The target is a nuclear receptor domain-containing protein from Bilateria, with this sequence: MQQFFTMGMPVNESSQRDICVVCNDNASGYHYGVMSCEGCKGFFRRTVQKNMDYTCHKEKQCPVDRVSRNRCQACRFQKCLDKGMTKVGIFV

The starting design is a helical minibinder of 64 residues: VSREEIEAVDRMSMRQMKRRLASLGPEGRRLVARYGREGDPQMRRVIIRFILRQLLREALRRQQ

Structure prediction before any mutation:
Amino acid sequence: MQQFFTMGMPVNESSQRDICVVCNDNASGYHYGVMSCEGCKGFFRRTVQKNMDYTCHKEKQCPVDRVSRNRCQACRFQKCLDKGMTKVGIFV
Amino acid sequence: VSREEIEAVDRMSMRQMKRRLASLGPEGRRLVARYGREGDPQMRRVIIRFILRQLLREALRRQQ
Repeated sequence: MQQFFTMGMPVNESSQRDICVVCNDNASGYHYGVMSCEGCKGFFRRTVQKNMDYTCHKEKQCPVDRVSRNRCQACRFQKCLDKGMTKVGIFV
Repeated sequence: VSREEIEAVDRMSMRQMKRRLASLGPEGRRLVARYGREGDPQMRRVIIRFILRQLLREALRRQQ
């Protein structure tokens, strides 16, 4: 009766939470502490590993979404930081 | 600020970068606290360097 409502509706919603918090593309899981897509995961990893140096040649407010995320690497990296990719979840 | 200083950031130690960032004022000090104390050491270094370079480049632009 009221117990069955756990089976009634939220059944096929298990994967819709998998949205990249940086660019809103489909996410592959938690990477660097946030739900993110393979693109933003790889971008963040390459940035760190290769000591990349990005400059925004506009107003540091370039849009970062699925269609625009490659327009400005500095703004993409800044949004990665703003969304918490710098936190690995360890605080002692 | 000069282009030479910005290029020299790659050769700074973590301590030097944090000191330079803090020297930019209260916001720089807050950024050191936020990004310079927790997490993987290599990751912290890259992030602090990125932030320092961004702020130094902005300061250089404003000197124009």

The site has a hydrophobic patch formed by target residues Phe44, Val48, Ala74, Phe77 and Leu81, all in helices, together with the loop residue Tyr32. Beside it, a polar stretch of target loop presents Asn51, Asp53, Thr55 and Lys60. The starting binder meets this surface mostly through helix 4, with Met43, Val46, Ile47 and Phe50 on the patch and Arg49, Arg53, Arg57 and Glu58 along the loop. All structures and binding effects described here are computed predictions, not experimental measurements.

The first design carries Gly39Ala, which is predicted to improve binding over the start. Position 39 lies in the binder loop between helices 3 and 4, and neither glycine nor alanine makes a lasting contact with the target. The changes appear nearby: binder Glu38 now rests against target Lys87 and hydrogen bonds to its backbone, and binder Met43 also reaches Lys87, while binder Ile47 loses touch with target Thr86. Alanine allows fewer backbone conformations than glycine, so it may steady the loop in a shape that presents its neighbors well. This design becomes the parent, the running best on which further mutations are made and against which they are judged.

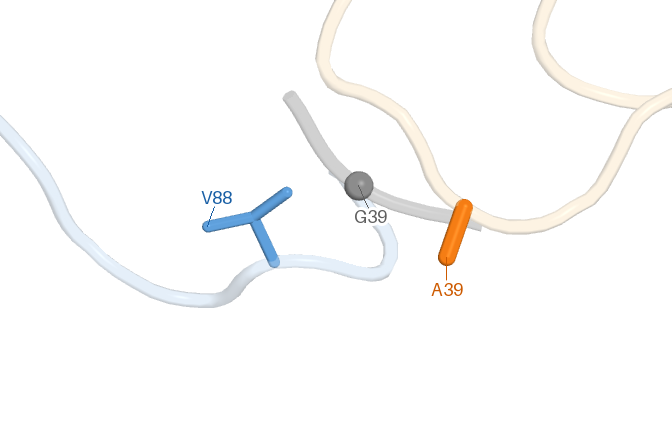
Gly39Ala near target Val88, with the old side chain in gray, the new one in orange and the target residue in blue. Here and below, any dashes link polar atoms that lie close in one sampled model; the text counts only contacts that most of the models share.

Asp40Gln, in the same binder loop, gives a predicted loss. The parent's aspartate only grazes target Val48 and Lys87, and the glutamine has no persistent contact. Farther away, binder Gln54 stops packing against target Lys60. A negative charge near target Lys87 may be useful, or aspartate may help shape the turn into helix 4, but such light contacts do not settle the cause. Asp40 stays.

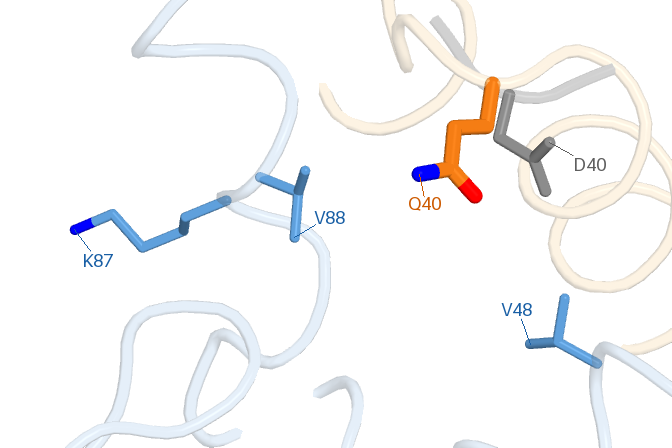
Asp40Gln with target Val48, Lys87 and Val88.

On helix 4, Arg53Glu is predicted to be strongly deleterious. In the parent, binder Arg53 lies against target Asp53 and forms a salt bridge with it. The mutant cannot be placed on the target with confidence, so its contacts are unknown. The likely difficulty is the charge reversal, which would replace an attractive pair with two carboxylates facing each other.

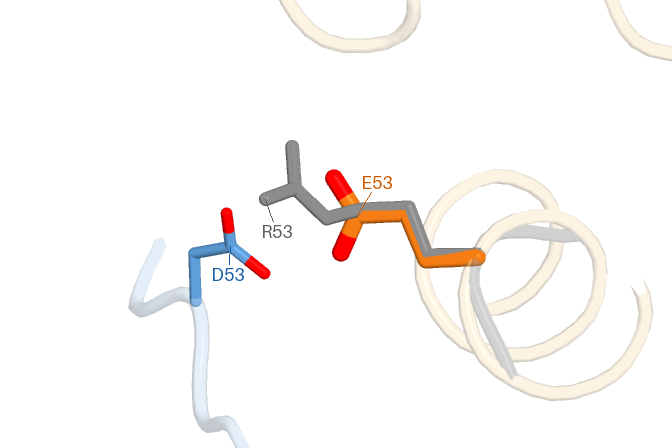
Arg53Glu laid onto the parent's pose, with target Asp53.

Phe50His brings a large predicted loss. Binder Phe50 projects from the middle of helix 4 into a surface made by target Ala74, Phe77, Gln78 and Leu81, and with histidine there is no reliable model of the complex. Histidine keeps a flat ring but is smaller and considerably more polar. It would probably cover this surface less well, and its nitrogens would be costly to remove from water without suitable hydrogen bond partners.

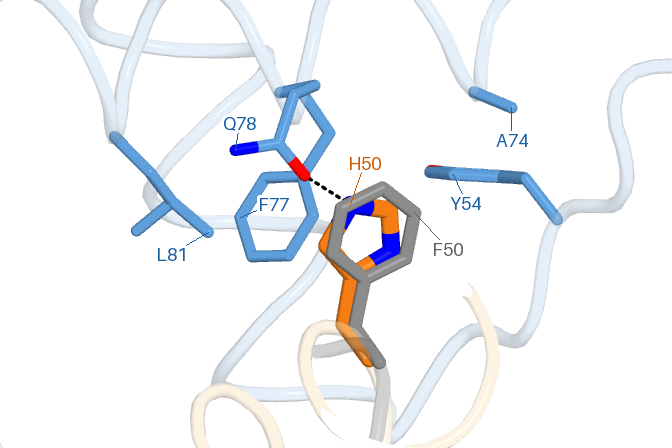
Phe50His among target Tyr54, Ala74, Phe77, Gln78 and Leu81.

The next design, Met43Phe, is predicted to impair binding severely. Near the start of helix 4, the parent's methionine touches target Tyr32, Phe44, Val48, Thr86 and Lys87. How the phenylalanine variant would sit is uncertain. Both side chains are hydrophobic, which points to shape as the issue: methionine can bend to fit among these residues, whereas a broad, rigid ring may not be accommodated, even with aromatic neighbors.

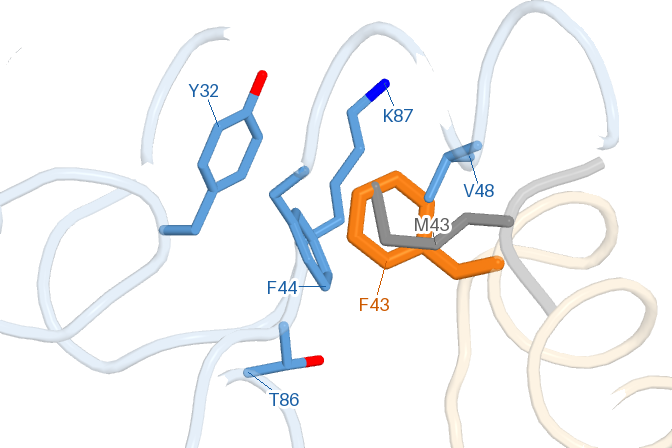
Met43Phe with target Tyr32, Phe44, Val48, Thr86 and Lys87.

With Val46Leu, a turn farther along helix 4, the predicted loss is large. Valine fits against target Val48, Asn51 and Phe77, while the leucine design has no well-defined binding arrangement. Leucine adds just one carbon, but it also moves the branch point outward and reaches farther from the helix. If the two proteins already meet closely here, that could be enough to hold them apart.

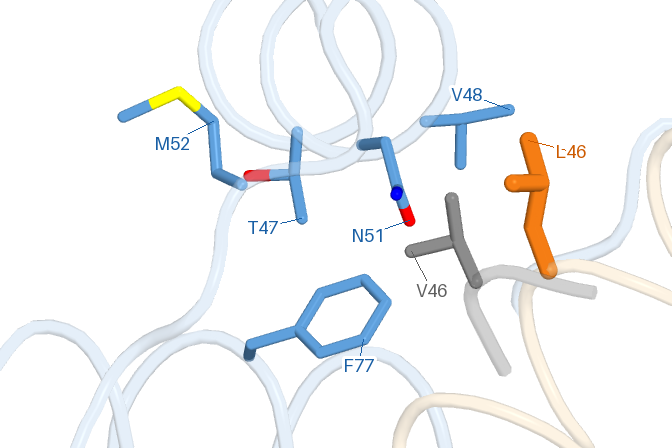
Val46Leu beside target Thr47, Val48, Asn51, Met52 and Phe77.

Gln42Ser is predicted to be highly deleterious. At the beginning of helix 4, binder Gln42 hydrogen bonds to the backbone of target Val48 and Gln49 and leans on Val48. The serine variant yields no trustworthy complex. Serine can form hydrogen bonds too, but it is probably too short to reach the same backbone groups, and it offers little surface for packing.

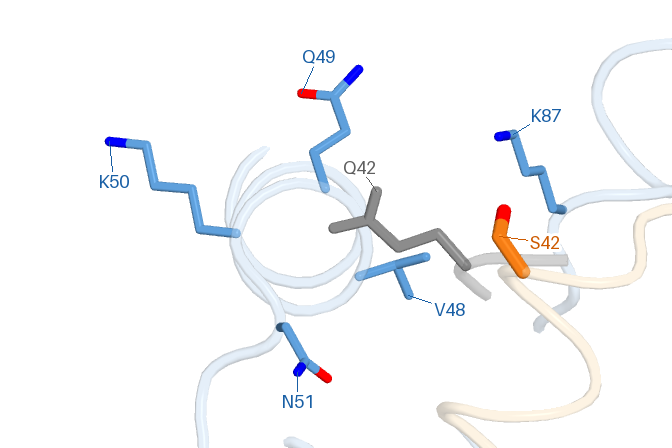
Gln42Ser with target Val48, Gln49, Lys50, Asn51 and Lys87.

For Arg53Val, the prediction is a steep loss of binding. Valine cannot make the parent's salt bridge to target Asp53, and the binder's placement becomes uncertain. Unlike glutamate, it introduces no repelling charge, which suggests that losing the long, positive side chain is damaging in itself. Valine's modest tendency to form helices may add to the cost.

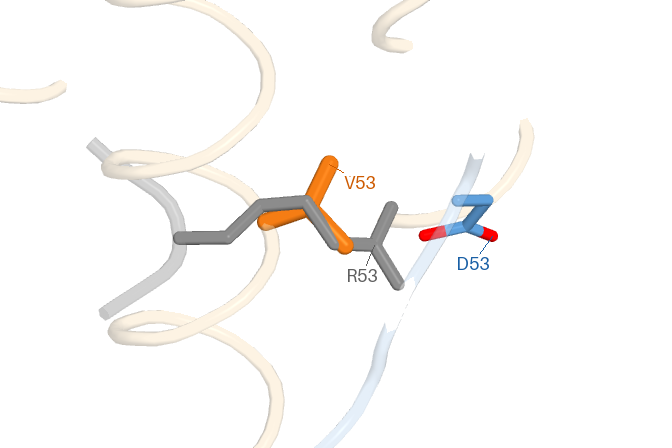
Arg53Val and target Asp53.

Arg34His, on helix 3, is predicted to impair binding. The parent's arginine makes only glancing contact with target Gly84, yet the histidine design cannot be positioned reliably. The contacts do not explain this result. The shorter, mostly uncharged histidine might alter the binder's own helix or its surface charge, but that is conjecture, and Arg34 is retained.

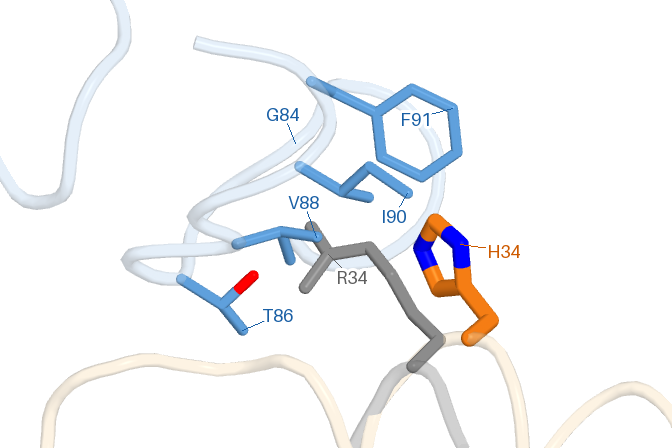
Arg34His with target Gly84, Thr86, Val88, Ile90 and Phe91.

Gln42Ile leads to a large predicted loss. No dependable set of contacts emerges for the mutant. A hydrophobic residue might seem a reasonable partner for target Val48, but the isoleucine side chain cannot reproduce glutamine's hydrogen bonds to the backbone of target Val48 and Gln49. Taken with the serine result, this suggests that the position needs both reach and a polar tip.

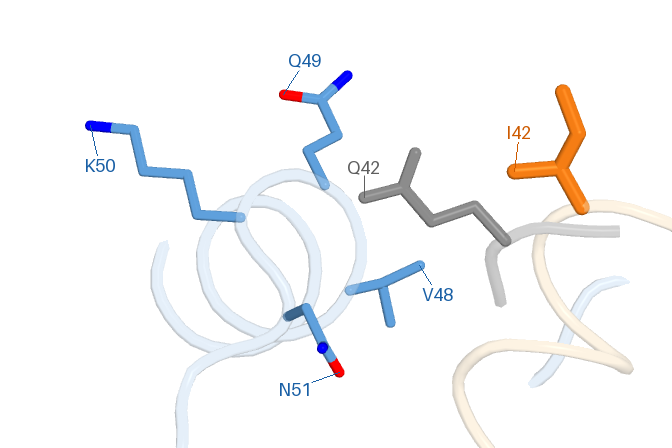
Gln42Ile beside target Val48, Gln49, Lys50 and Asn51.

Farther down helix 4, Gln54Glu is predicted to be deleterious. The parent's glutamine packs against target Lys60 and hydrogen bonds to target Gln78, while its backbone also hydrogen bonds to Lys60. Glutamate keeps the backbone bond and gains a salt bridge to Lys60, but loses the packing and the bond to Gln78. The new charge pair apparently does not repay those losses, perhaps because glutamate gives up the amide's ability to donate a hydrogen bond. The parent still carries Gly39Ala alone.

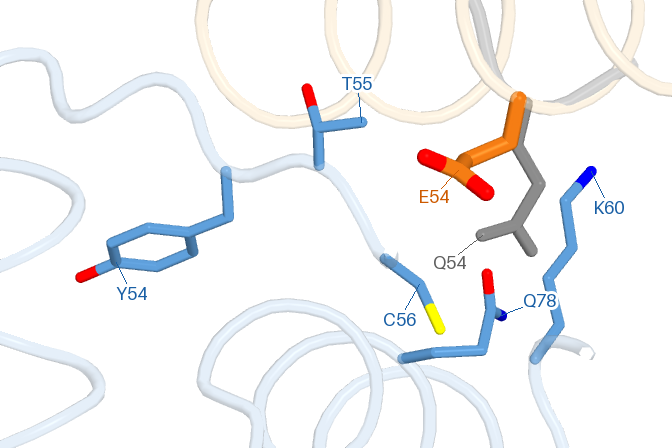
Gln54Glu with target Tyr54, Thr55, Cys56, Lys60 and Gln78.

Phe50Tyr is predicted to weaken binding sharply. The only addition is a hydroxyl at the tip of the ring that, in the parent, sits against target Ala74, Phe77, Gln78 and Leu81. Even so, the complex is no longer modelled with confidence. There may be no room for the extra atom, or the hydroxyl may be buried without a partner, a penalty like the one proposed for histidine.

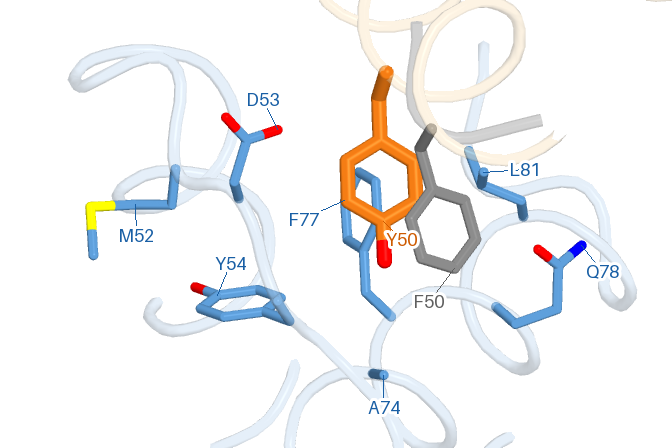
Phe50Tyr among target Met52, Asp53, Tyr54, Ala74, Phe77, Gln78 and Leu81.

Arg53Tyr produces a major predicted loss. Tyrosine is large and could in principle donate a hydrogen bond to target Asp53, but it lacks the charge behind the parent's salt bridge, and the design has no clear bound position. With acidic, aliphatic and aromatic replacements all faring badly, positive charge looks like the important property at binder position 53.

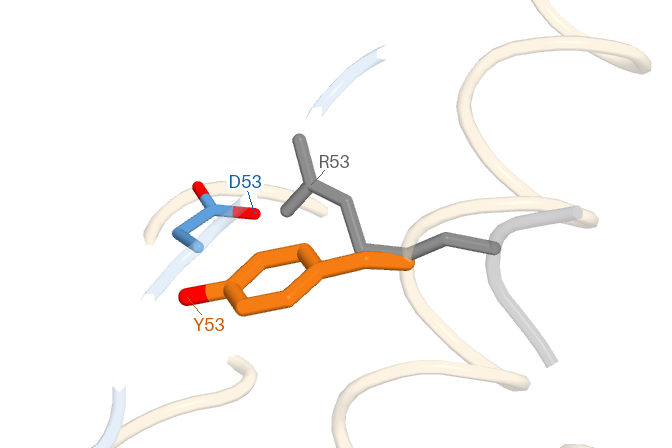
Arg53Tyr and target Asp53.

Gln54Arg is predicted to be beneficial. Arginine preserves the packing against target Lys60 and the hydrogen bond to target Gln78, both of which glutamate lost. It also packs against Gln78 and hydrogen bonds to the backbone of Lys60. A positive residue beside a lysine might look unfavorable, but a long side chain ending in hydrogen bond donors seems to matter more here than simple charge pairing. The mutation is carried forward, making the parent Gly39Ala/Gln54Arg.

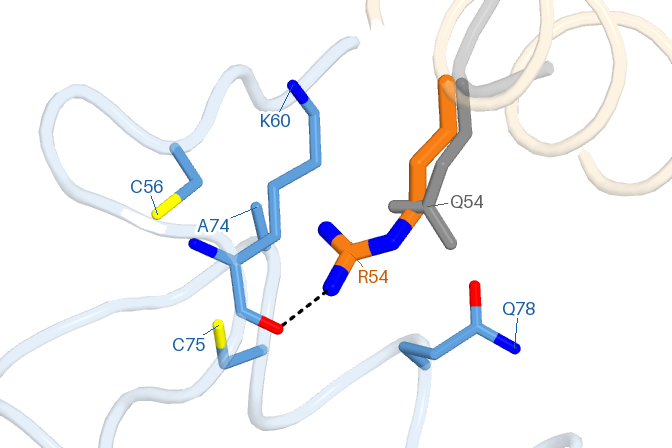
Gln54Arg with target Cys56, Lys60, Ala74, Cys75 and Gln78.

On this parent, Tyr35Met gives a large predicted loss. From helix 3, binder Tyr35 rests on target Leu81 and hydrogen bonds to its backbone. The methionine design's placement is too uncertain to interpret. Methionine could supply hydrophobic surface, but it has neither the rigid ring nor the hydroxyl, so tyrosine's value plausibly lies in combining packing with a well-aimed hydrogen bond.

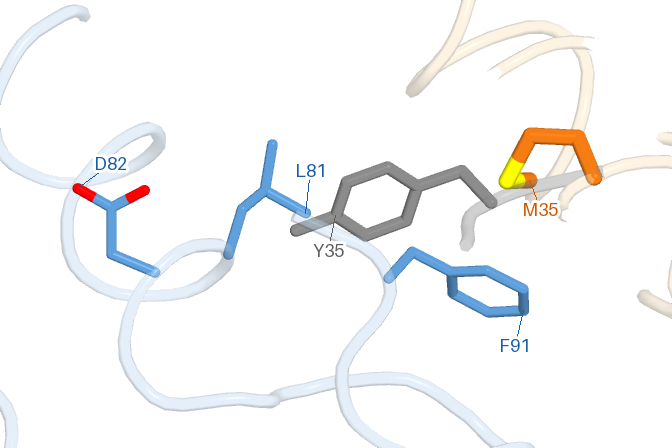
Tyr35Met beside target Leu81, Asp82 and Phe91.

Phe50Trp is predicted to impair binding greatly. Phenylalanine's fit against target Ala74, Phe77, Gln78 and Leu81 gives way to a poorly defined complex. Tryptophan remains aromatic and largely hydrophobic, but its double ring is probably too bulky, and it also brings a polar NH group. The histidine, tyrosine and tryptophan results together suggest a site closely matched to a plain phenyl ring.

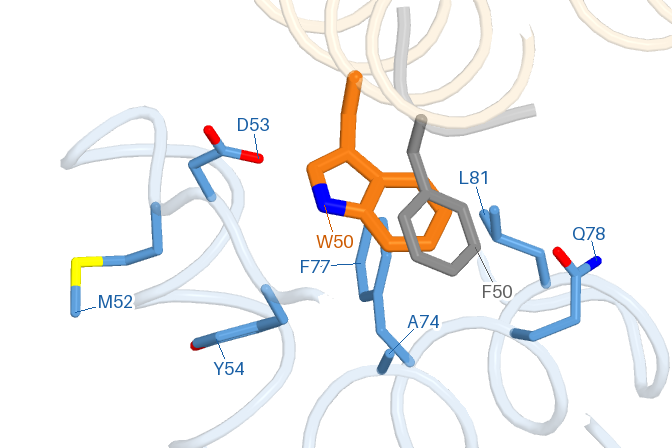
Phe50Trp among target Met52, Asp53, Tyr54, Ala74, Phe77, Gln78 and Leu81.

Arg53Lys brings a large predicted gain. Lysine lies against target Asp53 and forms a salt bridge with it, just as arginine does. That agrees with a need for positive charge, but the unchanged contacts do not account for the improvement. Lysine's shorter reach and more compact charged group may simply suit the spacing better. The parent becomes Gly39Ala/Arg53Lys/Gln54Arg.

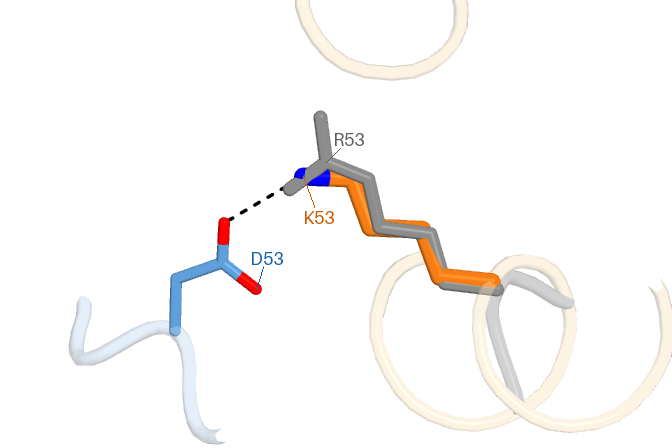
Arg53Lys and target Asp53.

Gln42Phe is predicted to be strongly deleterious. The phenyl ring only brushes target Val48, where glutamine both packed against that residue and hydrogen bonded to the backbone of target Val48 and Gln49. Added bulk does not appear to substitute for those bonds. As with serine and isoleucine, the likely shortfall is the lack of a polar group at the distance the target backbone requires.

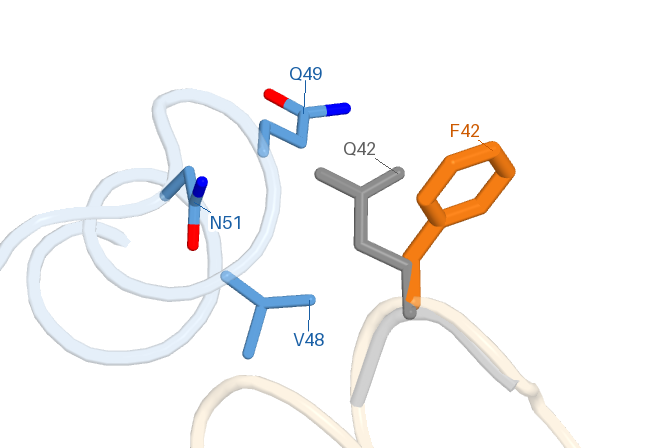
Gln42Phe with target Val48, Gln49 and Asn51.

Leu24Val, in helix 2, is predicted to be neutral. Neither the old nor the new side chain is in sustained contact with the target. The binder presumably absorbs the smaller hydrophobic residue without much change to its binding face. The mutation is not carried forward, and the parent keeps Leu24.

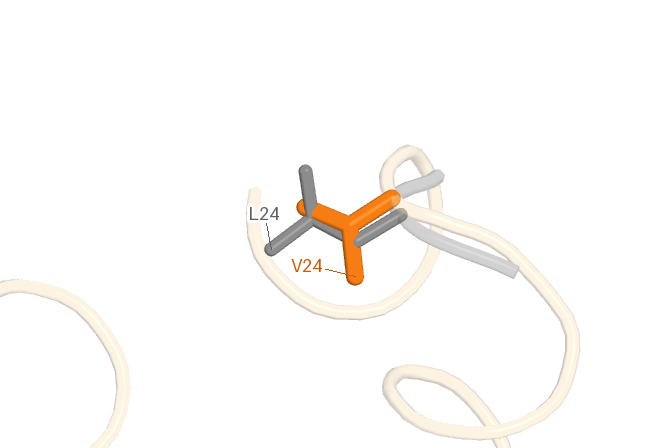
Leu24Val, with no target residue close enough to be drawn.

The best design overall is Gly39Ala/Arg53Lys/Gln54Arg, which has a confidently modelled interface and a large predicted gain over the start. Its sequence is: VSREEIEAVDRMSMRQMKRRLASLGPEGRRLVARYGREADPQMRRVIIRFILKRLLREALRRQQ

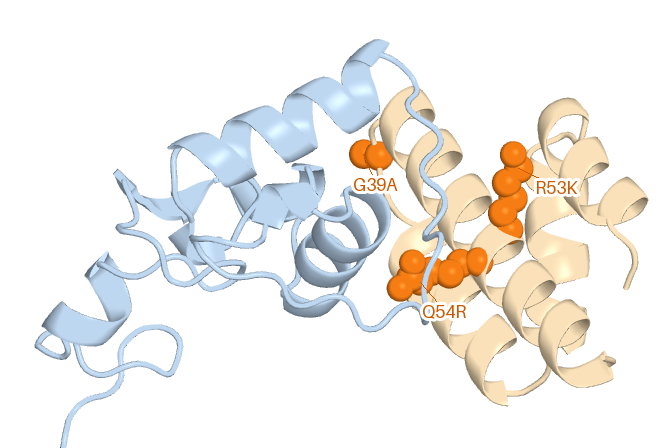
The whole final complex, with the target in pale blue, the binder in pale orange and the side chains that differ from the start as orange spheres.

Against this target, the predictions favor a helix with closely fitted hydrophobic side chains: on the binder, a flexible Met43 against target Tyr32 and Phe44, a compact Val46 against target Val48 and Phe77, and an unsubstituted Phe50 ring against target Ala74, Phe77, Gln78 and Leu81. Binder Ile47 and Ile51 add to the packing on target Leu81, although neither is varied here.

Around that core, the predictions favor polar side chains long enough to reach the target's backbone, with binder Gln42 at target Val48 and Gln49, binder Tyr35 at target Leu81, and binder Arg54 at target Lys60, where it also engages target Gln78. Binder position 53 does best with a positive charge opposite target Asp53, with lysine well ahead of arginine. In the final model, binder Arg49 bonds to target Asn51 and Met52, and binder Arg57, Glu58 and Arg61 pair with target Thr55, Lys60 and Glu59 respectively, though their individual contributions are untested. At the edge of the interface, binder Arg34, Ala39 and Asp40 are preferred to the alternatives tried.

The changes to avoid, according to the predictions, are extra bulk at binder positions 43, 46 and 50, a polar ring at 50, loss of the positive charge at 53, an acidic residue at 54, and replacements at 35 or 42 that give up hydrogen bonds to the target's backbone.